# Shaping a nanobody against UPF0235 protein JSS10_06380

The target is UPF0235 protein JSS10_06380 from the PVC group of bacteria, possibly just one domain of it. The binder is a 117-residue nanobody.

Target sequence: MILTVKVVPRARKNEIAGYENGILKVRLKAVPEKGQANEELIDFLAEELELPKSSLTLVRGRTGRLKHVKIEGLDETQFLKRYV

Starting nanobody: QVQLQESGGGLVQAGGSLRLSCKASGIILGDYVTTWYRQAPGKERELVALIYPTDDTYTVDSVKGRFTISRDNVQNTVYLEMNNLKPEDTAVYYCNAINEDTLAQYWGQGTQVTVSS

Structure prediction before any mutation:
Amino acid sequence: MILTVKVVPRARKNEIAGYENGILKVRLKAVPEKGQANEELIDFLAEELELPKSSLTLVRGRTGRLKHVKIEGLDETQFLKRYV
Amino acid sequence: QVQLQESGGGLVQAGGSLRLSCKASGIILGDYVTTWYRQAPGKERELVALIYPTDDTYTVDSVKGRFTISRDNVQNTVYLEMNNLKPEDTAVYYCNAINEDTLAQYWGQGTQVTVSS
Repeated sequence: MILTVKVVPRARKNEIAGYENGILKVRLKAVPEKGQANEELIDFLAEELELPKSSLTLVRGRTGRLKHVKIEGLDETQFLKRYV
Repeated sequence: QVQLQESGGGLVQAGGSLRLSCKASGIILGDYVTTWYRQAPGKERELVALIYPTDDTYTVDSVKGRFTISRDNVQNTVYLEMNNLKPEDTAVYYCNAINEDTLAQYWGQGTQVTVSS
């Protein structure tokens, strides 16, 4: 699946802030410099979804707050069951 | 005033084709990530395909090879060409536009696609 993520940086903790209309909002502790948020996002999502990091690929948004993440081995129904 | 208007939905037999249009006013879609989402009754809205300002595209595996997203910058319109339609493609299809820098976001009102067996 491809997941659209809006990132809010400089949070007190890494957390999912919501999921609405197919768009995930994630708060990350990382500062918004040169892809540091990208690595932290992938690590956080892999842990939350109980998937290997290798199954998550940042497809777009390496420098922006809008991210698109490809997730191997998970469909939208499975994502919603694990998260909602 | 920004508006996205979807059109081209309808009733079609399985194996048929439709072309959806998302026409924008008040923004230039060439500056936005434009995404088609769909929502079946009782389900969450799911991403189907997207196109970036750079013309890079992505399509989810369930429709890969059947659906194609494209943009006409002159018409300020993004299309979704849907071929070999299946009953599971039945949904309301929504156009979404997000600016990568500002995160400004707009949704259309949706167009119904119904695929009968």

The target's site spans strand residues I2, T4, K6, Y19, I23, V59, R60, L66, H68 and K70, loop residues N21, G22 and R65, and helix residues E76 and L80. Numbering is sequential along each chain, without an antibody scheme. All structures and binding changes here are computed predictions, not experimental observations.

Each mutant is made from the running best, initially the starting nanobody, and compared with it.

## P53D

Q: What does P53D do in the binder's CDR2?

A: The mutant ranks lower. P53 only grazes target R60, and with aspartate the complex cannot be modelled reliably. Proline restricts the backbone, so its role may be to shape the loop.

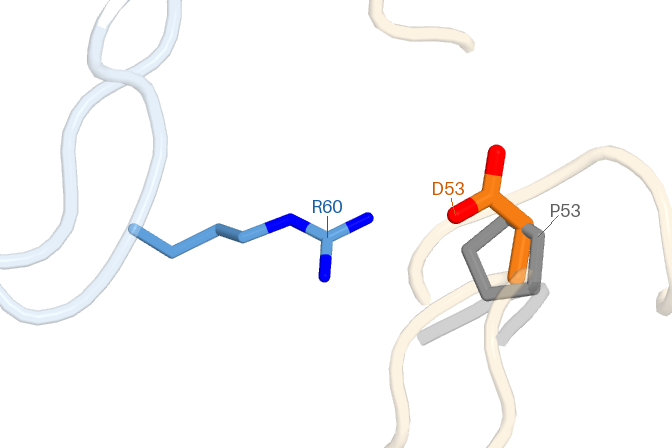
P53D laid onto the earlier pose near R60, with the old side chain gray, the new one orange and target residues blue. Here and below, any dashes link polar atoms that lie close in one sampled model; the text follows the consensus of the predictions, so the two can differ.

## I98A

Q: How does I98A in CDR3 fare?

A: Predicted binding is far weaker. I98 rests against target L66, and the mutant has no dependable pose. Alanine is probably too small to maintain this hydrophobic contact.

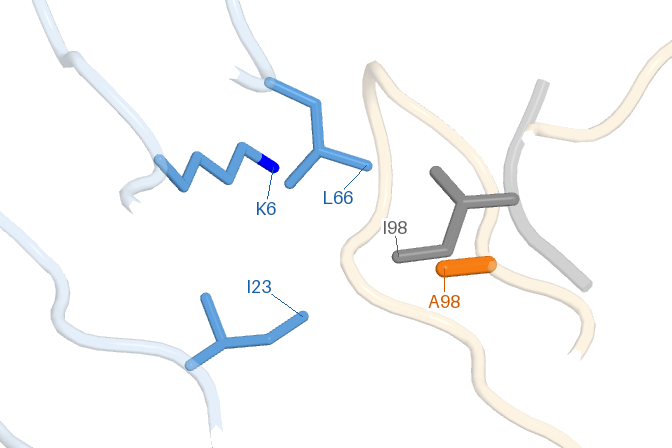
I98A with target K6, I23 and L66.

## Y58H, I98R and E100D

Q: What follows from Y58H in CDR2 with I98R and E100D in CDR3?

A: The mutant ranks far lower, and its placement is uncertain. Y58 originally meets target I2 and V59, I98 meets L66, and E100 forms a salt bridge with R60. Adding polarity at hydrophobic contacts and shortening the acid could each hurt, but their effects cannot be separated.

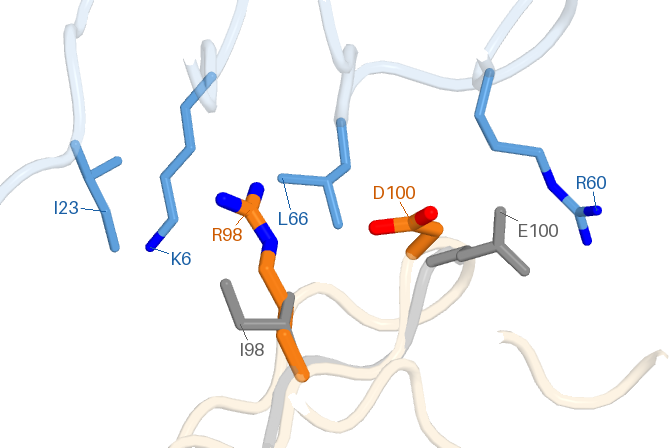
I98R and E100D laid onto the earlier pose, with target K6, I23, R60 and L66.

## Y52F

Q: What happens when Y52F removes a hydroxyl from CDR2?

A: Predicted binding is weaker. Y52 lies against target R60 and H68 and hydrogen-bonds to H68. Phenylalanine cannot make that side-chain bond, a possible explanation, though no trustworthy pose emerges to check it.

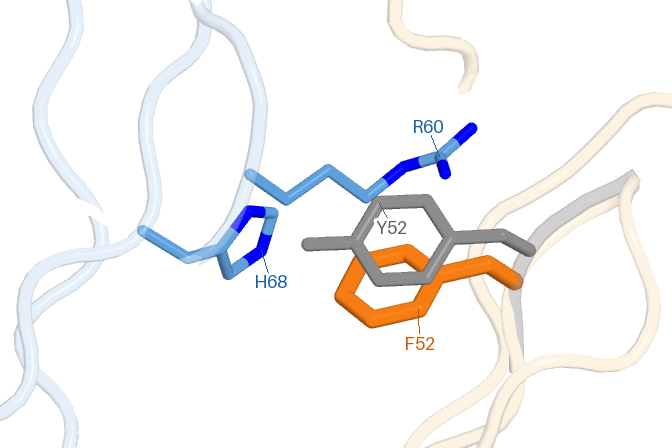
Y52F with target R60 and H68.

## I98L, D101K and L103N

Q: How does CDR3 respond to I98L, D101K and L103N?

A: This combination ranks far lower. Beforehand, I98 contacts target L66, D101 brushes R65, and L103 touches both. The new pose is unresolved. Lysine near arginine, polar asparagine near leucine and altered branching at 98 are all possible causes.

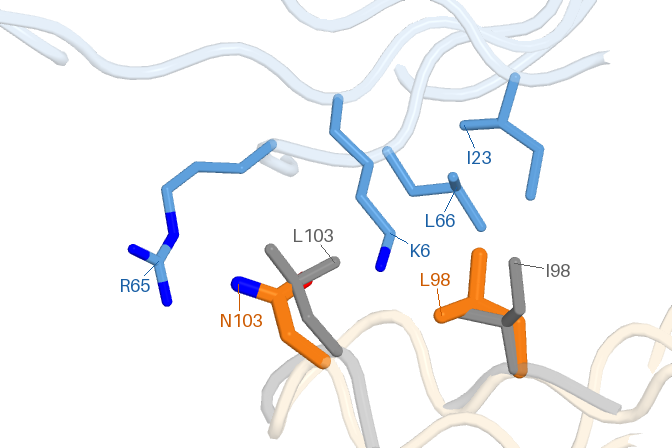
L103N and I98L laid onto the earlier pose, with target K6, I23, R65 and L66.

## L103Y

Q: What does the ring introduced by L103Y do in CDR3?

A: The ranking is about unchanged, and the starting design stays. Tyrosine keeps target L66 but trades R65 for K6. The pose shifts: binder Y37 loses target T4 and G22, while binder E44 leaves target L80 and hydrogen-bonds to T77. Gains and losses may cancel.

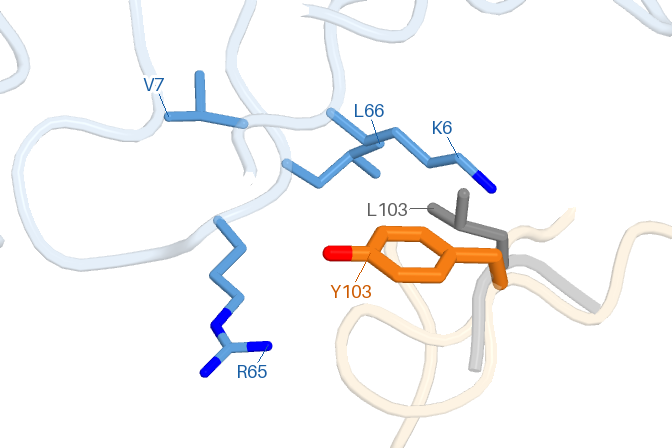
L103Y with the old binder laid onto the new pose, showing target K6, V7, R65 and L66.

## L50T

Q: Where does L50T in CDR2 leave the design?

A: It ranks far lower. L50 sits against target H68, while the threonine mutant cannot be placed with confidence. A shorter, more polar side chain probably covers the histidine ring poorly.

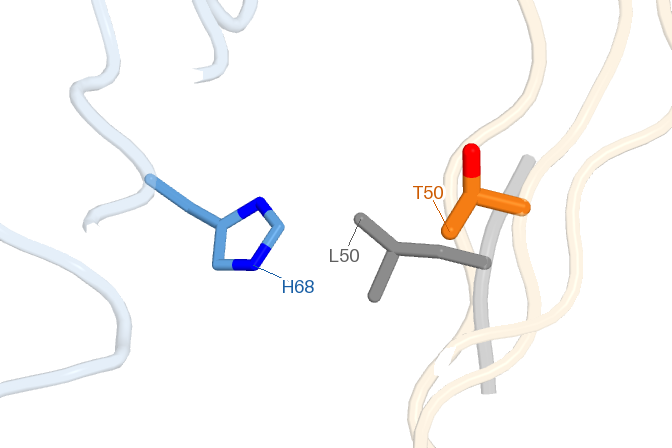
L50T with target H68.

## Y52Q

Q: What is the effect of Y52Q in CDR2?

A: Predicted binding is weaker, with no reliable pose. Glutamine can form hydrogen bonds but lacks the ring that tyrosine sets against target R60 and H68. Polarity alone seems insufficient.

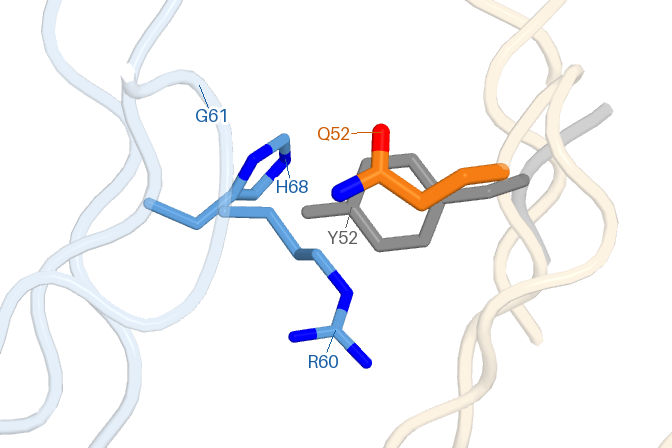
Y52Q with target R60, G61 and H68.

## T54D

Q: What comes of T54D in CDR2?

A: The mutant ranks higher and becomes the running best. Threonine's hydrogen bond to target R60 becomes a salt bridge, and binder Y58 and V60 gain contacts with target R60 and I2, respectively. Charge pairing plausibly outweighs a new close approach between binder D61 and target E72, both acidic.

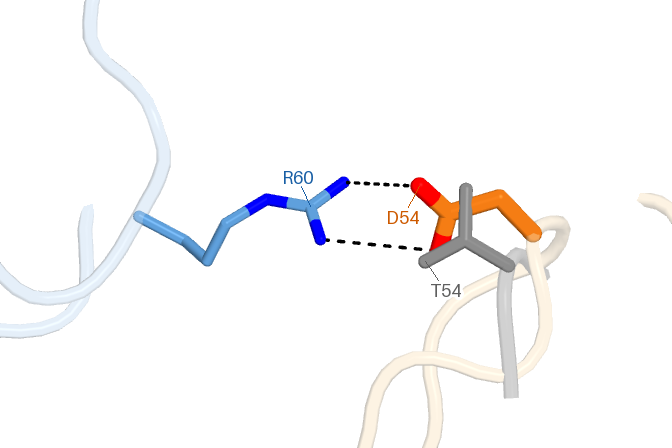
T54D with target R60.

## Y52F, D101A and Q105L

Q: With D54 in place, how do Y52F in CDR2 and D101A and Q105L in CDR3 fare?

A: Predicted binding is far weaker, and the pose is uncertain. In the running best, Y52 hydrogen-bonds to target H68, D101 makes a backbone hydrogen bond with R65, and Q105 skims K6 and I23. Y52F has already hurt alone, but the other replacements' shares are unknown.

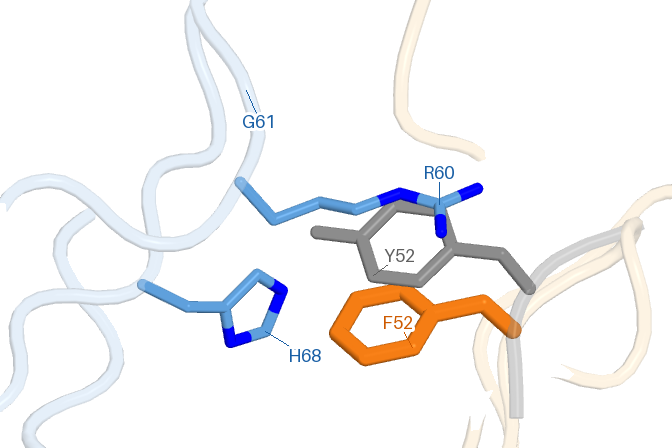
Y52F with target R60, G61 and H68.

## N99H

Q: What does N99H do in CDR3?

A: The ranking holds about level, and the replacement is not kept. Neither asparagine nor histidine touches the target consistently, which may explain the tolerance.

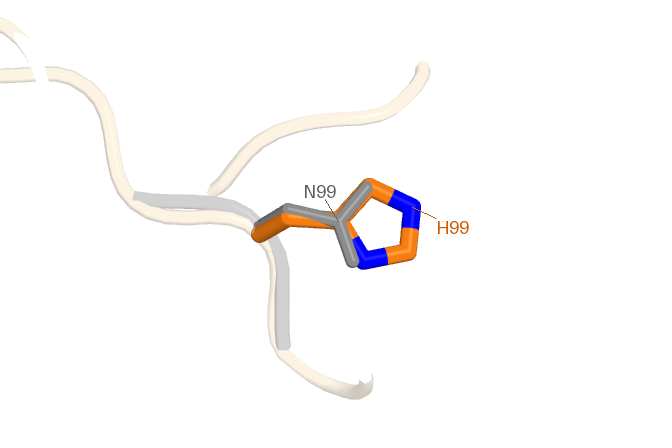
N99H, with no target residue close enough to draw.

## L50I, Y58I and L103M

Q: What results from L50I and Y58I in CDR2 with L103M in CDR3?

A: Predicted binding is stronger, and all three are carried forward. I50 still meets target H68. I58 keeps V59, giving up tyrosine's R60 contact and its hydrogen bond to the V59 backbone. Flexible M103 adds K6 to R65 and L66.

Elsewhere, binder Q105 gains a hydrogen bond to target K6, binder W107 reaches target I23, and binder D61 no longer crowds target E72. The overall fit may be better, but no single replacement can be credited.

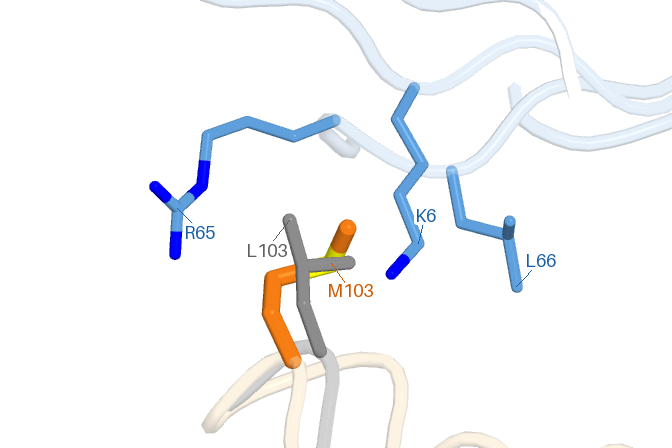
L103M with target K6, R65 and L66.

## I58Y, M103L and Q105S

Q: What if the reversions I58Y and M103L accompany Q105S in CDR3?

A: The mutant ranks lower. Y58 regains its hydrogen bond to the backbone of target V59, and L103 keeps methionine's partners. The shorter S105 only brushes target K6, losing glutamine's hydrogen bond. That loss is a plausible cause, though it is not isolated.

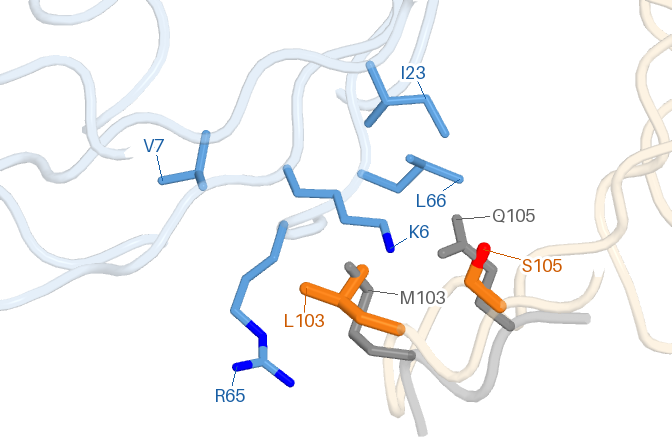
M103L and Q105S with target K6, V7, I23, R65 and L66.

## I50L, Y52F and E100T

Q: How do I50L and Y52F in CDR2 combine with E100T in CDR3?

A: Predicted binding is far weaker, without a dependable pose. I50 and Y52 both contact target H68, while E100 by now only grazes L66. Changing both histidine partners may be costly, but E100T could also contribute.

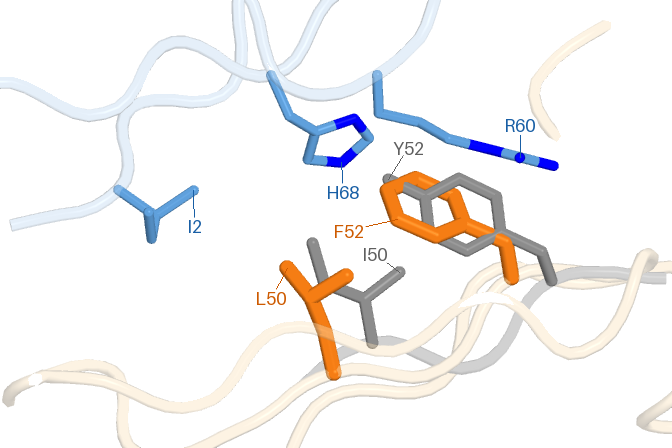
Y52F and I50L with target I2, R60 and H68.

## Y52F with I50 in place

Q: What does Y52F alone do to the present running best?

A: It ranks lower. The ring still meets target R60 and H68, but the hydrogen bond to H68 disappears. Binder Y37 also loses its hydrogen bond to target T4, and binder D61 its salt bridge with target K70. The hydroxyl may help align the wider interface.

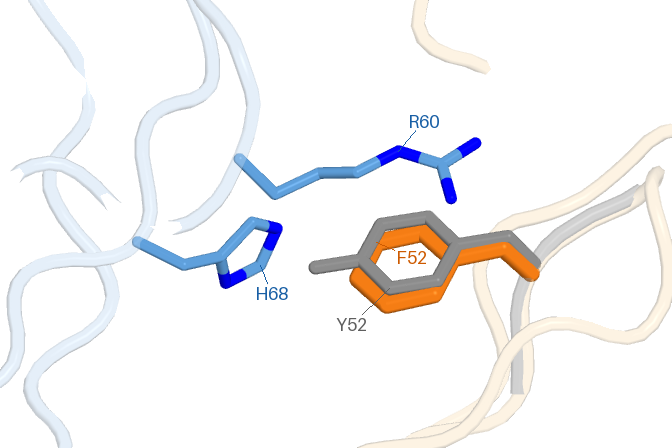
Y52F with target R60 and H68.

## Y52W

Q: How does the same CDR2 position respond to Y52W?

A: Predicted binding is about the same, and tyrosine stays. Tryptophan contacts target R60 and H68 without the hydrogen bond, while binder D61 loses target K70 and binder W107 loses target I23. Its broader ring may compensate, so the hydrogen bond appears replaceable.

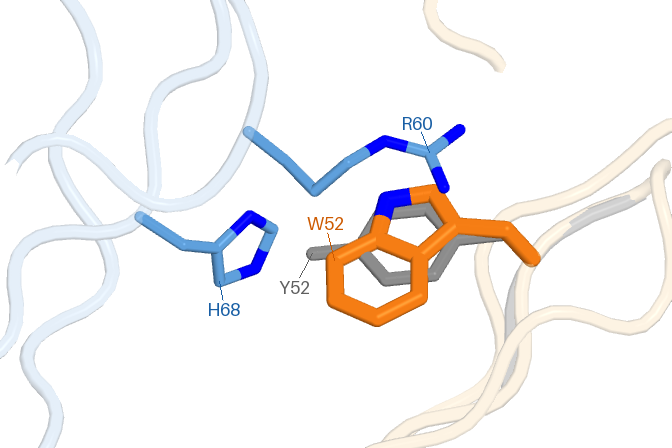
Y52W with target R60 and H68.

## T57R

Q: What does T57R do in CDR2?

A: The mutant ranks higher and becomes the running best. Neither threonine nor arginine makes lasting contact with the target. Binder E46 stops pressing against target E76, although the two acids remain close. The contacts do not clearly explain the gain.

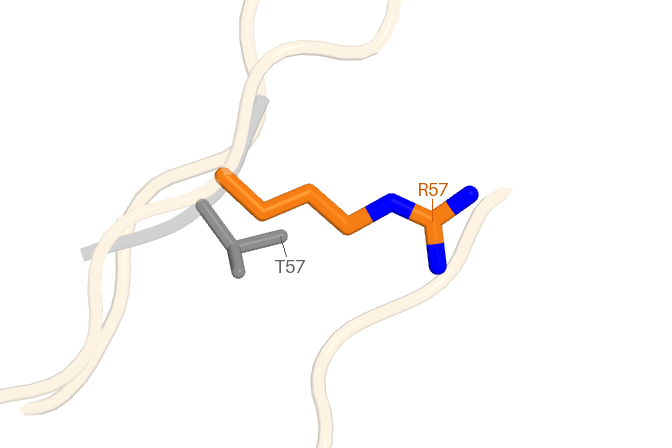
T57R, with no target residue close enough to draw.

## The resulting design

The overall best carries L50I, T54D, T57R, Y58I and L103M. It ranks far higher than the start, and its interface is predicted with confidence.

Final nanobody: QVQLQESGGGLVQAGGSLRLSCKASGIILGDYVTTWYRQAPGKERELVAIIYPDDDRITVDSVKGRFTISRDNVQNTVYLEMNNLKPEDTAVYYCNAINEDTMAQYWGQGTQVTVSS

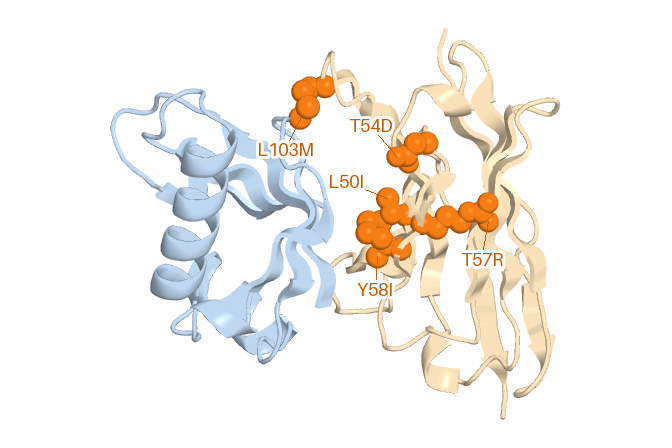
The whole final complex, with the target pale blue, the binder pale orange and side chains that differ from the start as orange spheres.

## What this target wants

Around target R60 and H68, the predictions favor aspartates at binder positions 54 and 56, hydrophobic leucine or isoleucine at 50, and tyrosine at 52, with tryptophan roughly equivalent. Around target L66, R65 and K6, they favor isoleucine at binder 98, a sizeable hydrophobic side chain such as methionine at 103 and, less certainly, hydrogen-bonding glutamine at 105.

Binder I58 covers target V59, and arginine at 57 is favored for unclear reasons. The framework completes the modelled interface, with binder Y37 at target T4, L47 and V60 at I2, D61 at K70, and W107 at N21 and I23.

The predictions argue against alanine at binder 98, threonine at 50, phenylalanine or glutamine at 52, and aspartate in place of P53.